A binder for this site has to satisfy two kinds of chemistry at once. The target, a PIN-family toxin component of a Hymenobacter toxin-antitoxin system, presents greasy and aromatic side chains that favor burial alongside charged and polar groups that need partners or water.

Target sequence: MPGANKLRVIADSNAWISRFILPNSLTGQRMKRLAADKRITLVFSQALKDELRAVLQRPKFRKYITAENLAVFRAYLDAFPTTPVTSAVALCRDPKDNFLLNLALDSQADYLLTGDEDLLVLGRVGSTSILTLADFAQQMGLGE

Starting sequence of the 75-residue minibinder: NEEEEDAGLSEGEKARRKIIREYVKEAVLIAAKYPDDDEEGEAAVAAKKEKSLSLLRNDAERALYLRGWNFYFGQ

Backbone model:
């Protein structure tokens, strides 16, 4: 299967949360299309997976996330390889987001997709371009 | 679903209603950043609600917003 030139893409926590708990949101729909695109490989660290698991288990979301759907979402996350992360940059003003920058560096991701202005203001980290889901989707010809 | 709810509306009305539904979903994403019962999180969500309501044009839009709000945040 030819797929050696796939773009390596990190999506931030909000993008994934939208896909899992707000599937009808604009961000959730964009993530669904991006995750299905054969040109893209989605990249995860343990820190990103742990963040998503913690959010998805919060009691306030139980009224619209069943135990069965939660198990499906956990299995989905488990299906992705986990990139080891040893970088420890602290470039983001909000320290909670530095784990995404460190993942970008250690995975050599092509793109980090986010709506967070503290990340967007950096423009890039290493060889990774930082832009919105909307801009990336347009760039890929995915529409909305 | 939203498509069935909006059946028969103009494209402009559909687009506007989609924006209003997004305001509620943005508040859900703010809430997701905080643990349950966190005071800072509750204040941030309340501030988003106030801002969102200030952008609505009439009672029909407010009703749409509050129905969505009650689905996600109501008892």
């Amino acid at each position: 299967m030819p797929g050696a030139n796939k773009l390596r893409v990190i999506a931030d926590s909000n993008a994934w949360i939208s896909r899992f708990i707000l599937p009808n949101s604009l961000t959730g729909q964009r993530m669904k299309r991006l995750a299905a695109d054969k040109r893209i490989t989605l990249v995860f660290s343990q820190a990103l997976k742990d963040e998503l698991r913690a959010v998805l288990q919060r009691p306030k979301f139980r009224k619209y996330i069943t135990a069965e759907n939660l198990a499906v979402f956990r299995a989905y996350l488990d299906a992705f390889p986990t990139t080891p992360v040893t970088s420890a940059v602290a470039l983001c003003r909000d320290p909670k987001d530095n784990f995404l920058l460190n993942l970008a560096l250690d995975s050599q991701a092509d793109y980090l997709l986010t709506g967070d202005e503290d990340l967007l203001v950096l423009g890039r980290v290493g060889s990774t371009s930082i832009l919105t889901l909307a801009d990336f989707a347009q760039q890929m010809g995915l529409g909305e | 679903n939203e498509e069935e709810e909006d059946a028969g509306l103009s494209e402009g009305e559909k687009a506007r209603r989609k924006i209003i539904r997004e305001y509620v979903k943005e508040a859900v994403l703010i809430a997701a950043k905080y643990p349950d019962d966190d005071e800072e999180g509750e204040a941030a969500v309340a501030a988003k609600k106030e801002k969102s309501l200030s952008l609505l044009r009439n009672d029909a839009e407010r009703a749409l917003y509050l129905r969505g709000w009650n689905f996600y945040f109501g008892q």

None of these binders has been made or assayed, so every structure and outcome is a computed prediction. Each step applies a swap to the incumbent, the best design so far, and is judged against it.

What happens when the binder's glycine 12 changes to glutamate?

Result: The modelled interface holds level. Neither residue, in helix 2, makes lasting contact with the target. The binder's Leu29 picks up the target's Asn14, to no evident benefit.

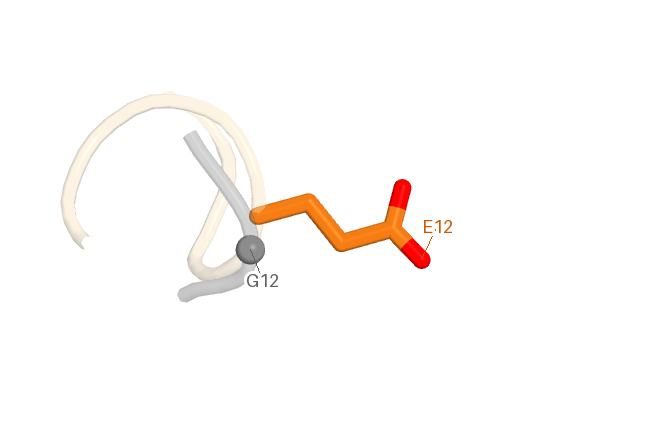
Glycine 12 to glutamate, with no target residue near enough to draw; close-ups show old side chains gray, new ones orange and target residues blue. Dashes in these pictures mark polar contacts in a single prediction; the description keeps to bonds found in a majority of the models.

How does the binder fare with a swap of glutamate 22 to leucine?

Result: The modelled interface deteriorates. Glu22, in helix 2, rests against the target's Ser25 and Leu26 and hydrogen-bonds to the Leu26 backbone. With leucine, no reliable binding position emerges, plausibly because a hydrocarbon side chain cannot supply that bond.

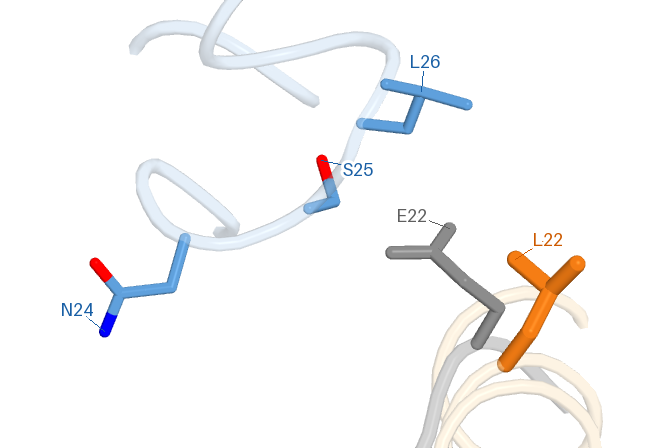
Glutamate 22 to leucine, beside the target's Asn24, Ser25 and Leu26.

What comes of changing serine 54 to alanine in binder helix 3?

Result: Little changes in the modelled interface. Neither residue engages the target, so the lost hydroxyl has no partner there to miss.

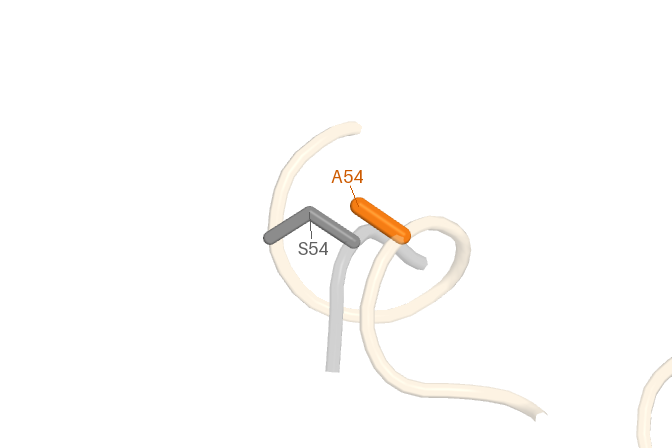
Serine 54 to alanine, with no target residue in drawing range.

And tyrosine 72 to leucine, in binder helix 4?

Result: The modelled interface deteriorates sharply. Tyr72 lies against the target's Leu22 and Tyr64, whereas the leucine variant cannot be placed with confidence. Leucine is hydrophobic too, but probably lacks the reach and flat face to cover both.

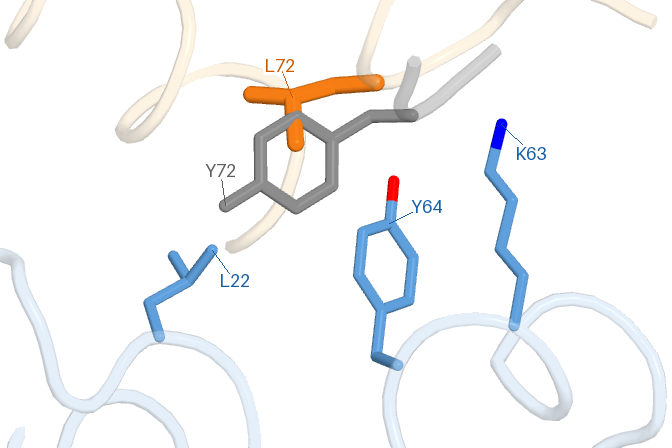
Tyrosine 72 to leucine, near the target's Leu22, Lys63 and Tyr64.

What does glutamine 75 to histidine do at the binder's tail?

Result: It leaves the modelled interface much as it is. Gln75 only grazes the target's Lys63, and histidine forms nothing lasting, so that touch seems dispensable.

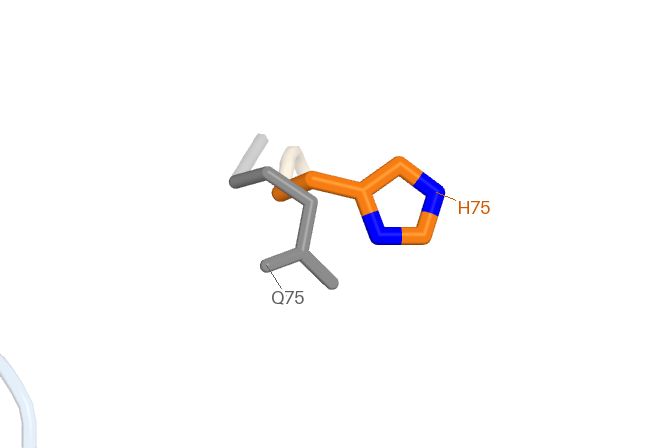
Glutamine 75 to histidine, with no target residue close enough to show.

What follows from proline 35 to lysine, in the binder loop after helix 2?

Result: A steep deterioration of the modelled interface. Pro35 merely brushes the target's Arg58 and Lys60, yet with lysine the binding position becomes uncertain. The swap may both loosen the loop and bring a positive charge up against two others.

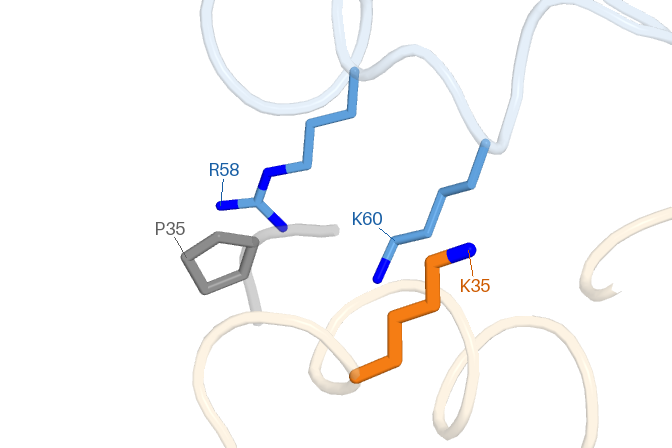
Proline 35 to lysine, overlaid on the earlier design's pose, by the target's Arg58 and Lys60.

How about lysine 33 to arginine, at the end of binder helix 2?

Result: The modelled interface improves. Lys33 only skims the target's Asn14 and Arg58, while arginine forms a salt bridge with the target's Glu51. The charge is the same, so the gain probably comes from arginine's longer reach and broad guanidinium group. The Arg33 design becomes the incumbent.

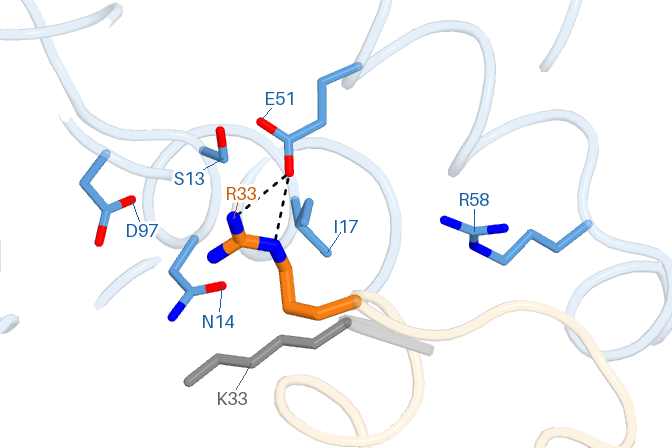
Lysine 33 to arginine, among target residues including Asn14, Glu51, Arg58 and Asp97.

What is the effect of aspartate 36 to glutamine in the binder's loop?

Result: The modelled interface deteriorates. Both residues sit against the target's Pro59 and Lys60 and hydrogen-bond to the Lys60 backbone, and the binder's Arg33 even gains a salt bridge to the target's Asp97. The contacts do not explain the decline; losing a negative charge beside Lys60 might.

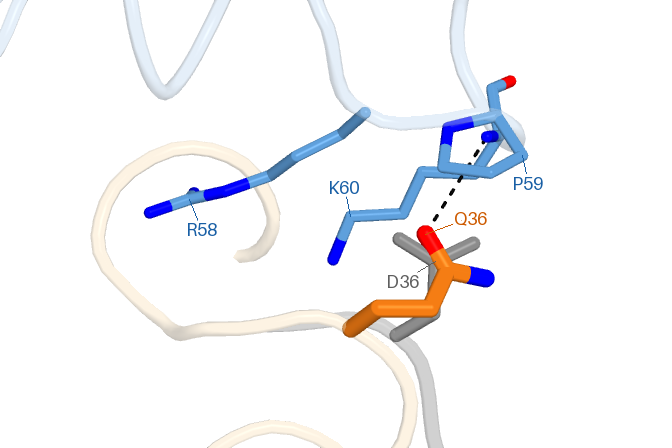
Aspartate 36 to glutamine, next to the target's Arg58, Pro59 and Lys60.

Does leucine 64 to valine, in binder helix 4, make a difference?

Result: Hardly any, as the modelled interface stays level. Neither side chain has a steady hold on the target, and the smaller one appears to be tolerated.

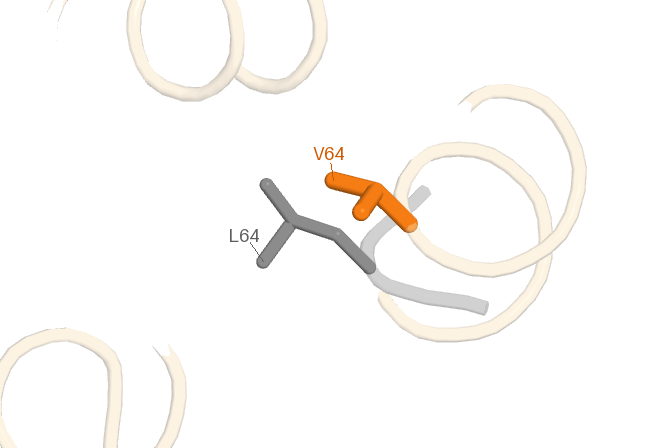
Leucine 64 to valine, with no target residue nearby to draw.

What about phenylalanine 71 to tyrosine in the same helix?

Result: The modelled interface is about as good as before. Phe71 leans on the target's Tyr64, while tyrosine touches Lys63 and Tyr64 only lightly. The added hydroxyl brings no apparent advantage.

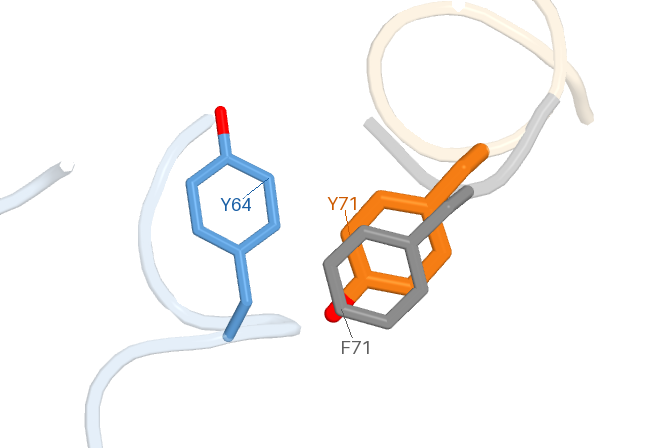
Phenylalanine 71 to tyrosine, beside the target's Tyr64.

Where does aspartate 36 to threonine leave the binder?

Result: The modelled interface deteriorates severely. Aspartate's contacts with the target's Pro59 and Lys60 give way to a complex with no dependable arrangement. Threonine lacks the charge, as glutamine does, and its branched shape may also suit the loop poorly.

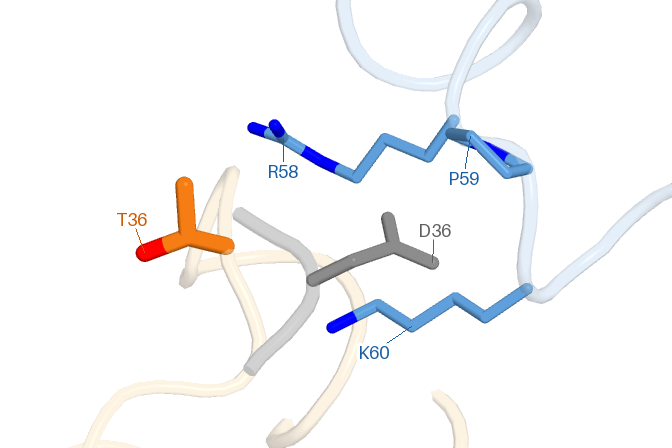
Aspartate 36 to threonine, superimposed on the earlier design's pose, with the target's Arg58, Pro59 and Lys60.

How does the binder respond to phenylalanine 71 to asparagine?

Result: Here the modelled interface deteriorates. Ring packing on the target's Tyr64 is replaced by a backbone hydrogen bond to its Lys63. Elsewhere, the binder's Leu29, Arg33 and Tyr34 gain contacts with the target's Asn14, Asp97 and Lys96, respectively, but these do not compensate. Since tyrosine is tolerated, the aromatic ring is probably what is missed.

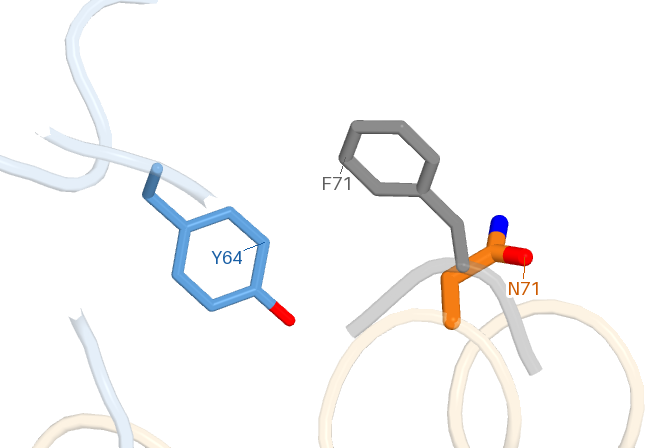
Phenylalanine 71 to asparagine, near the target's Tyr64.

What happens with alanine 32 to tryptophan in binder helix 2?

Result: The modelled interface deteriorates greatly. Ala32 nestles against the target's Ile17 and Phe61, with its backbone hydrogen-bonded to Arg58. The tryptophan variant finds no convincing fit, most likely because this hydrophobic spot has room for a methyl group but not a double ring.

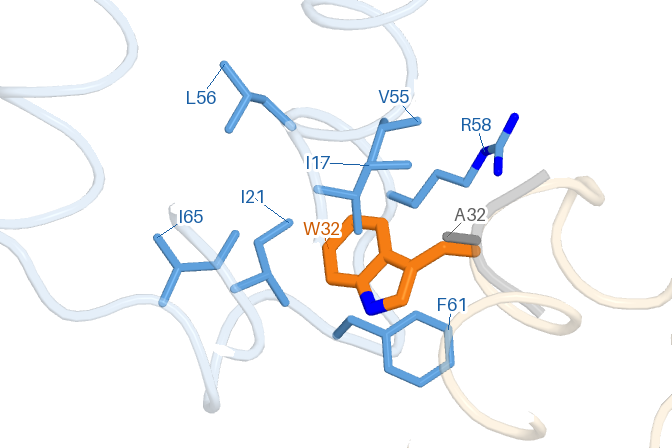
Alanine 32 to tryptophan, amid target residues including Ile17, Ile21, Val55, Arg58 and Phe61.

What does the binder's loop make of proline 35 to aspartate?

Result: The modelled interface deteriorates, although aspartate turns proline's glancing contacts into a salt bridge with the target's Arg58. Both charges lose to proline, which suggests that its ring shapes the loop. Attraction to Arg58 may be why aspartate costs less than lysine.

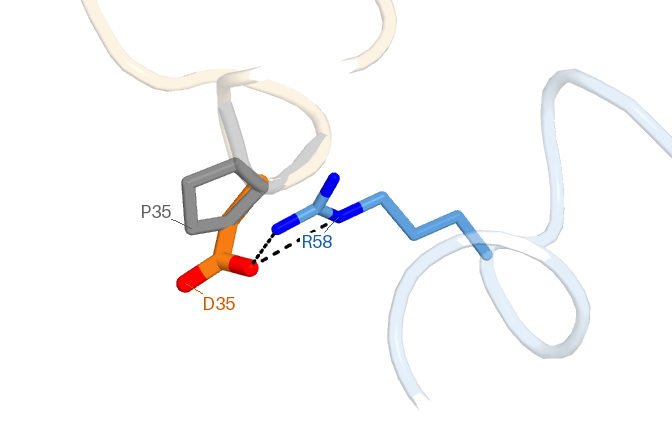
Proline 35 to aspartate, beside the target's Arg58.

And if lysine 25 changes to tyrosine in binder helix 2?

Result: The modelled interface improves greatly. Lys25 lies against the target's Leu22 and Ser25; tyrosine keeps both and extends to Asn24. Its ring plausibly covers the leucine and neighboring loop better than a flexible, charged chain. The binder's Leu29 also meets the target's Asn14, though that contact has appeared before without a gain. This design, carrying Tyr25 and Arg33, is the new incumbent.

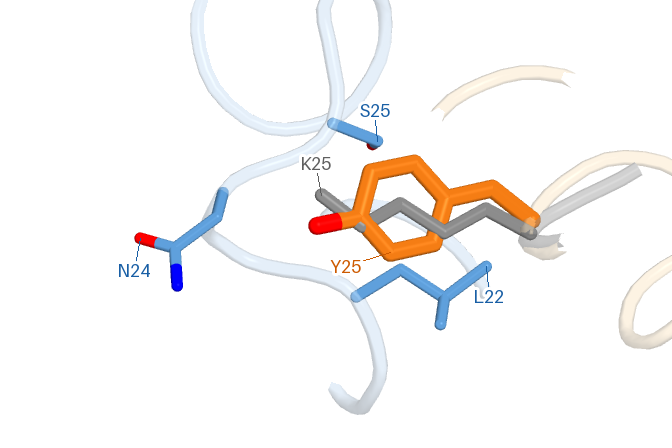
Lysine 25 to tyrosine, against the target's Leu22, Asn24 and Ser25.

What does aspartate 36 to tyrosine do to this binder?

Result: The modelled interface deteriorates heavily. Tyrosine gives up aspartate's hold on the target's Pro59 and Lys60 and only grazes Arg58. Farther away, the binder's Gly74 loses its backbone hydrogen bond to the target's Lys63, while its Tyr72 gains one to the target's Tyr64. Taken together, the swaps at position 36 suggest a need for a compact, negatively charged side chain.

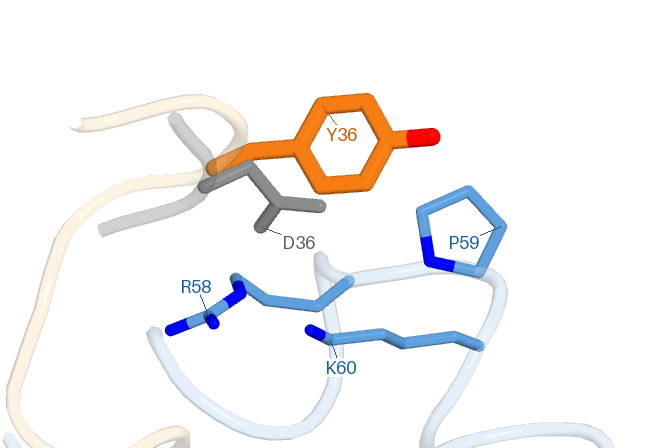
Aspartate 36 to tyrosine, by the target's Arg58, Pro59 and Lys60.

How does phenylalanine 71 to tyrosine fare in a binder that has Tyr25?

Result: Again the modelled interface is essentially unchanged. Both rings rest on the target's Tyr64, so either appears to serve.

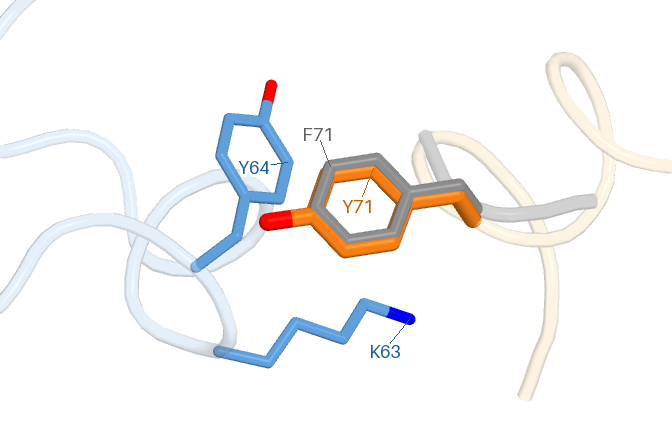
Phenylalanine 71 to tyrosine, near the target's Lys63 and Tyr64.

What comes of lysine 49 to arginine in binder helix 3?

Result: No real shift in the modelled interface. The same exchange helps at position 33, but here neither residue has a regular partner on the target.

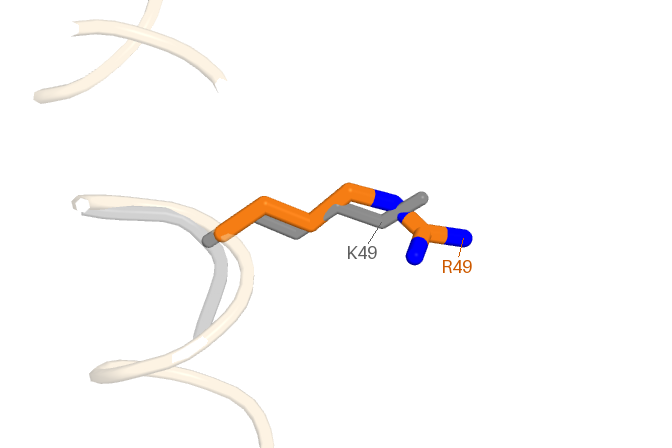
Lysine 49 to arginine, with no target residue within drawing distance.

What does tyrosine 72 to leucine do in the Tyr25, Arg33 binder?

Result: Once more the modelled interface deteriorates sharply. Leucine still touches the target's Tyr64 and makes a backbone hydrogen bond to it, but no longer reaches the target's Leu22. The binder's Leu29 also slips off the target's Asn14. This supports the idea that the tyrosine ring matters because it spans Leu22 and Tyr64.

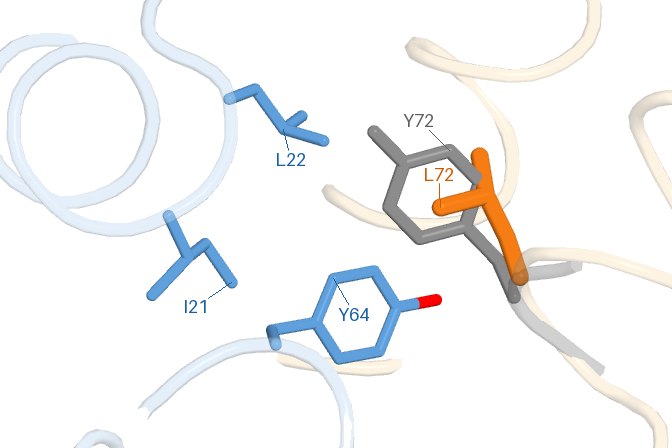
Tyrosine 72 to leucine, with the target's Ile21, Leu22 and Tyr64.

The best design overall carries two swaps, lysine 33 to arginine and lysine 25 to tyrosine. Its modelled interface is confidently predicted and much improved over the start.

Final sequence: NEEEEDAGLSEGEKARRKIIREYVYEAVLIAARYPDDDEEGEAAVAAKKEKSLSLLRNDAERALYLRGWNFYFGQ

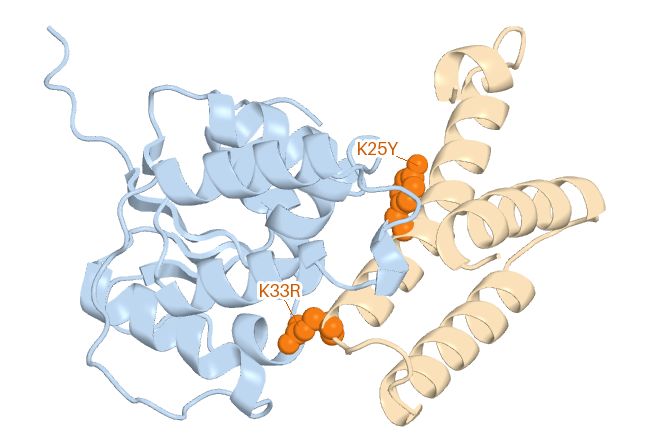
The whole final complex, with the target pale blue, the binder pale orange and the side chains that differ from the start as orange spheres.

So what does this target want from a binder? The predictions favor hydrophobic cover for its Leu22, supplied by the binder's Tyr25, Val28, Leu29 and Tyr72, and aromatic rings at binder positions 71 and 72 against the target's Tyr64. They favor a small residue such as Ala32 facing the target's Ile17 and Phe61, where the binder approaches closely and the backbones of its Ala31, Ala32 and Tyr34 hydrogen-bond to the target's Arg58 and Lys60.

Among polar contacts, they favor the binder's Glu22 and Asp36 for bonding to the target's backbone at Leu26 and Lys60, with Pro35 retained in the loop. Arginine is preferred to lysine at binder position 33, where it can reach a target carboxylate: Glu51 when first introduced, Asp97 in the final model.

The predictions argue against bulk at binder position 32, leucine at 22 or 72, a small polar residue at 71, and replacing Pro35 or Asp36, even when a new salt bridge appears. The swaps tried away from the target, or at the binder's very tip, make little predicted difference.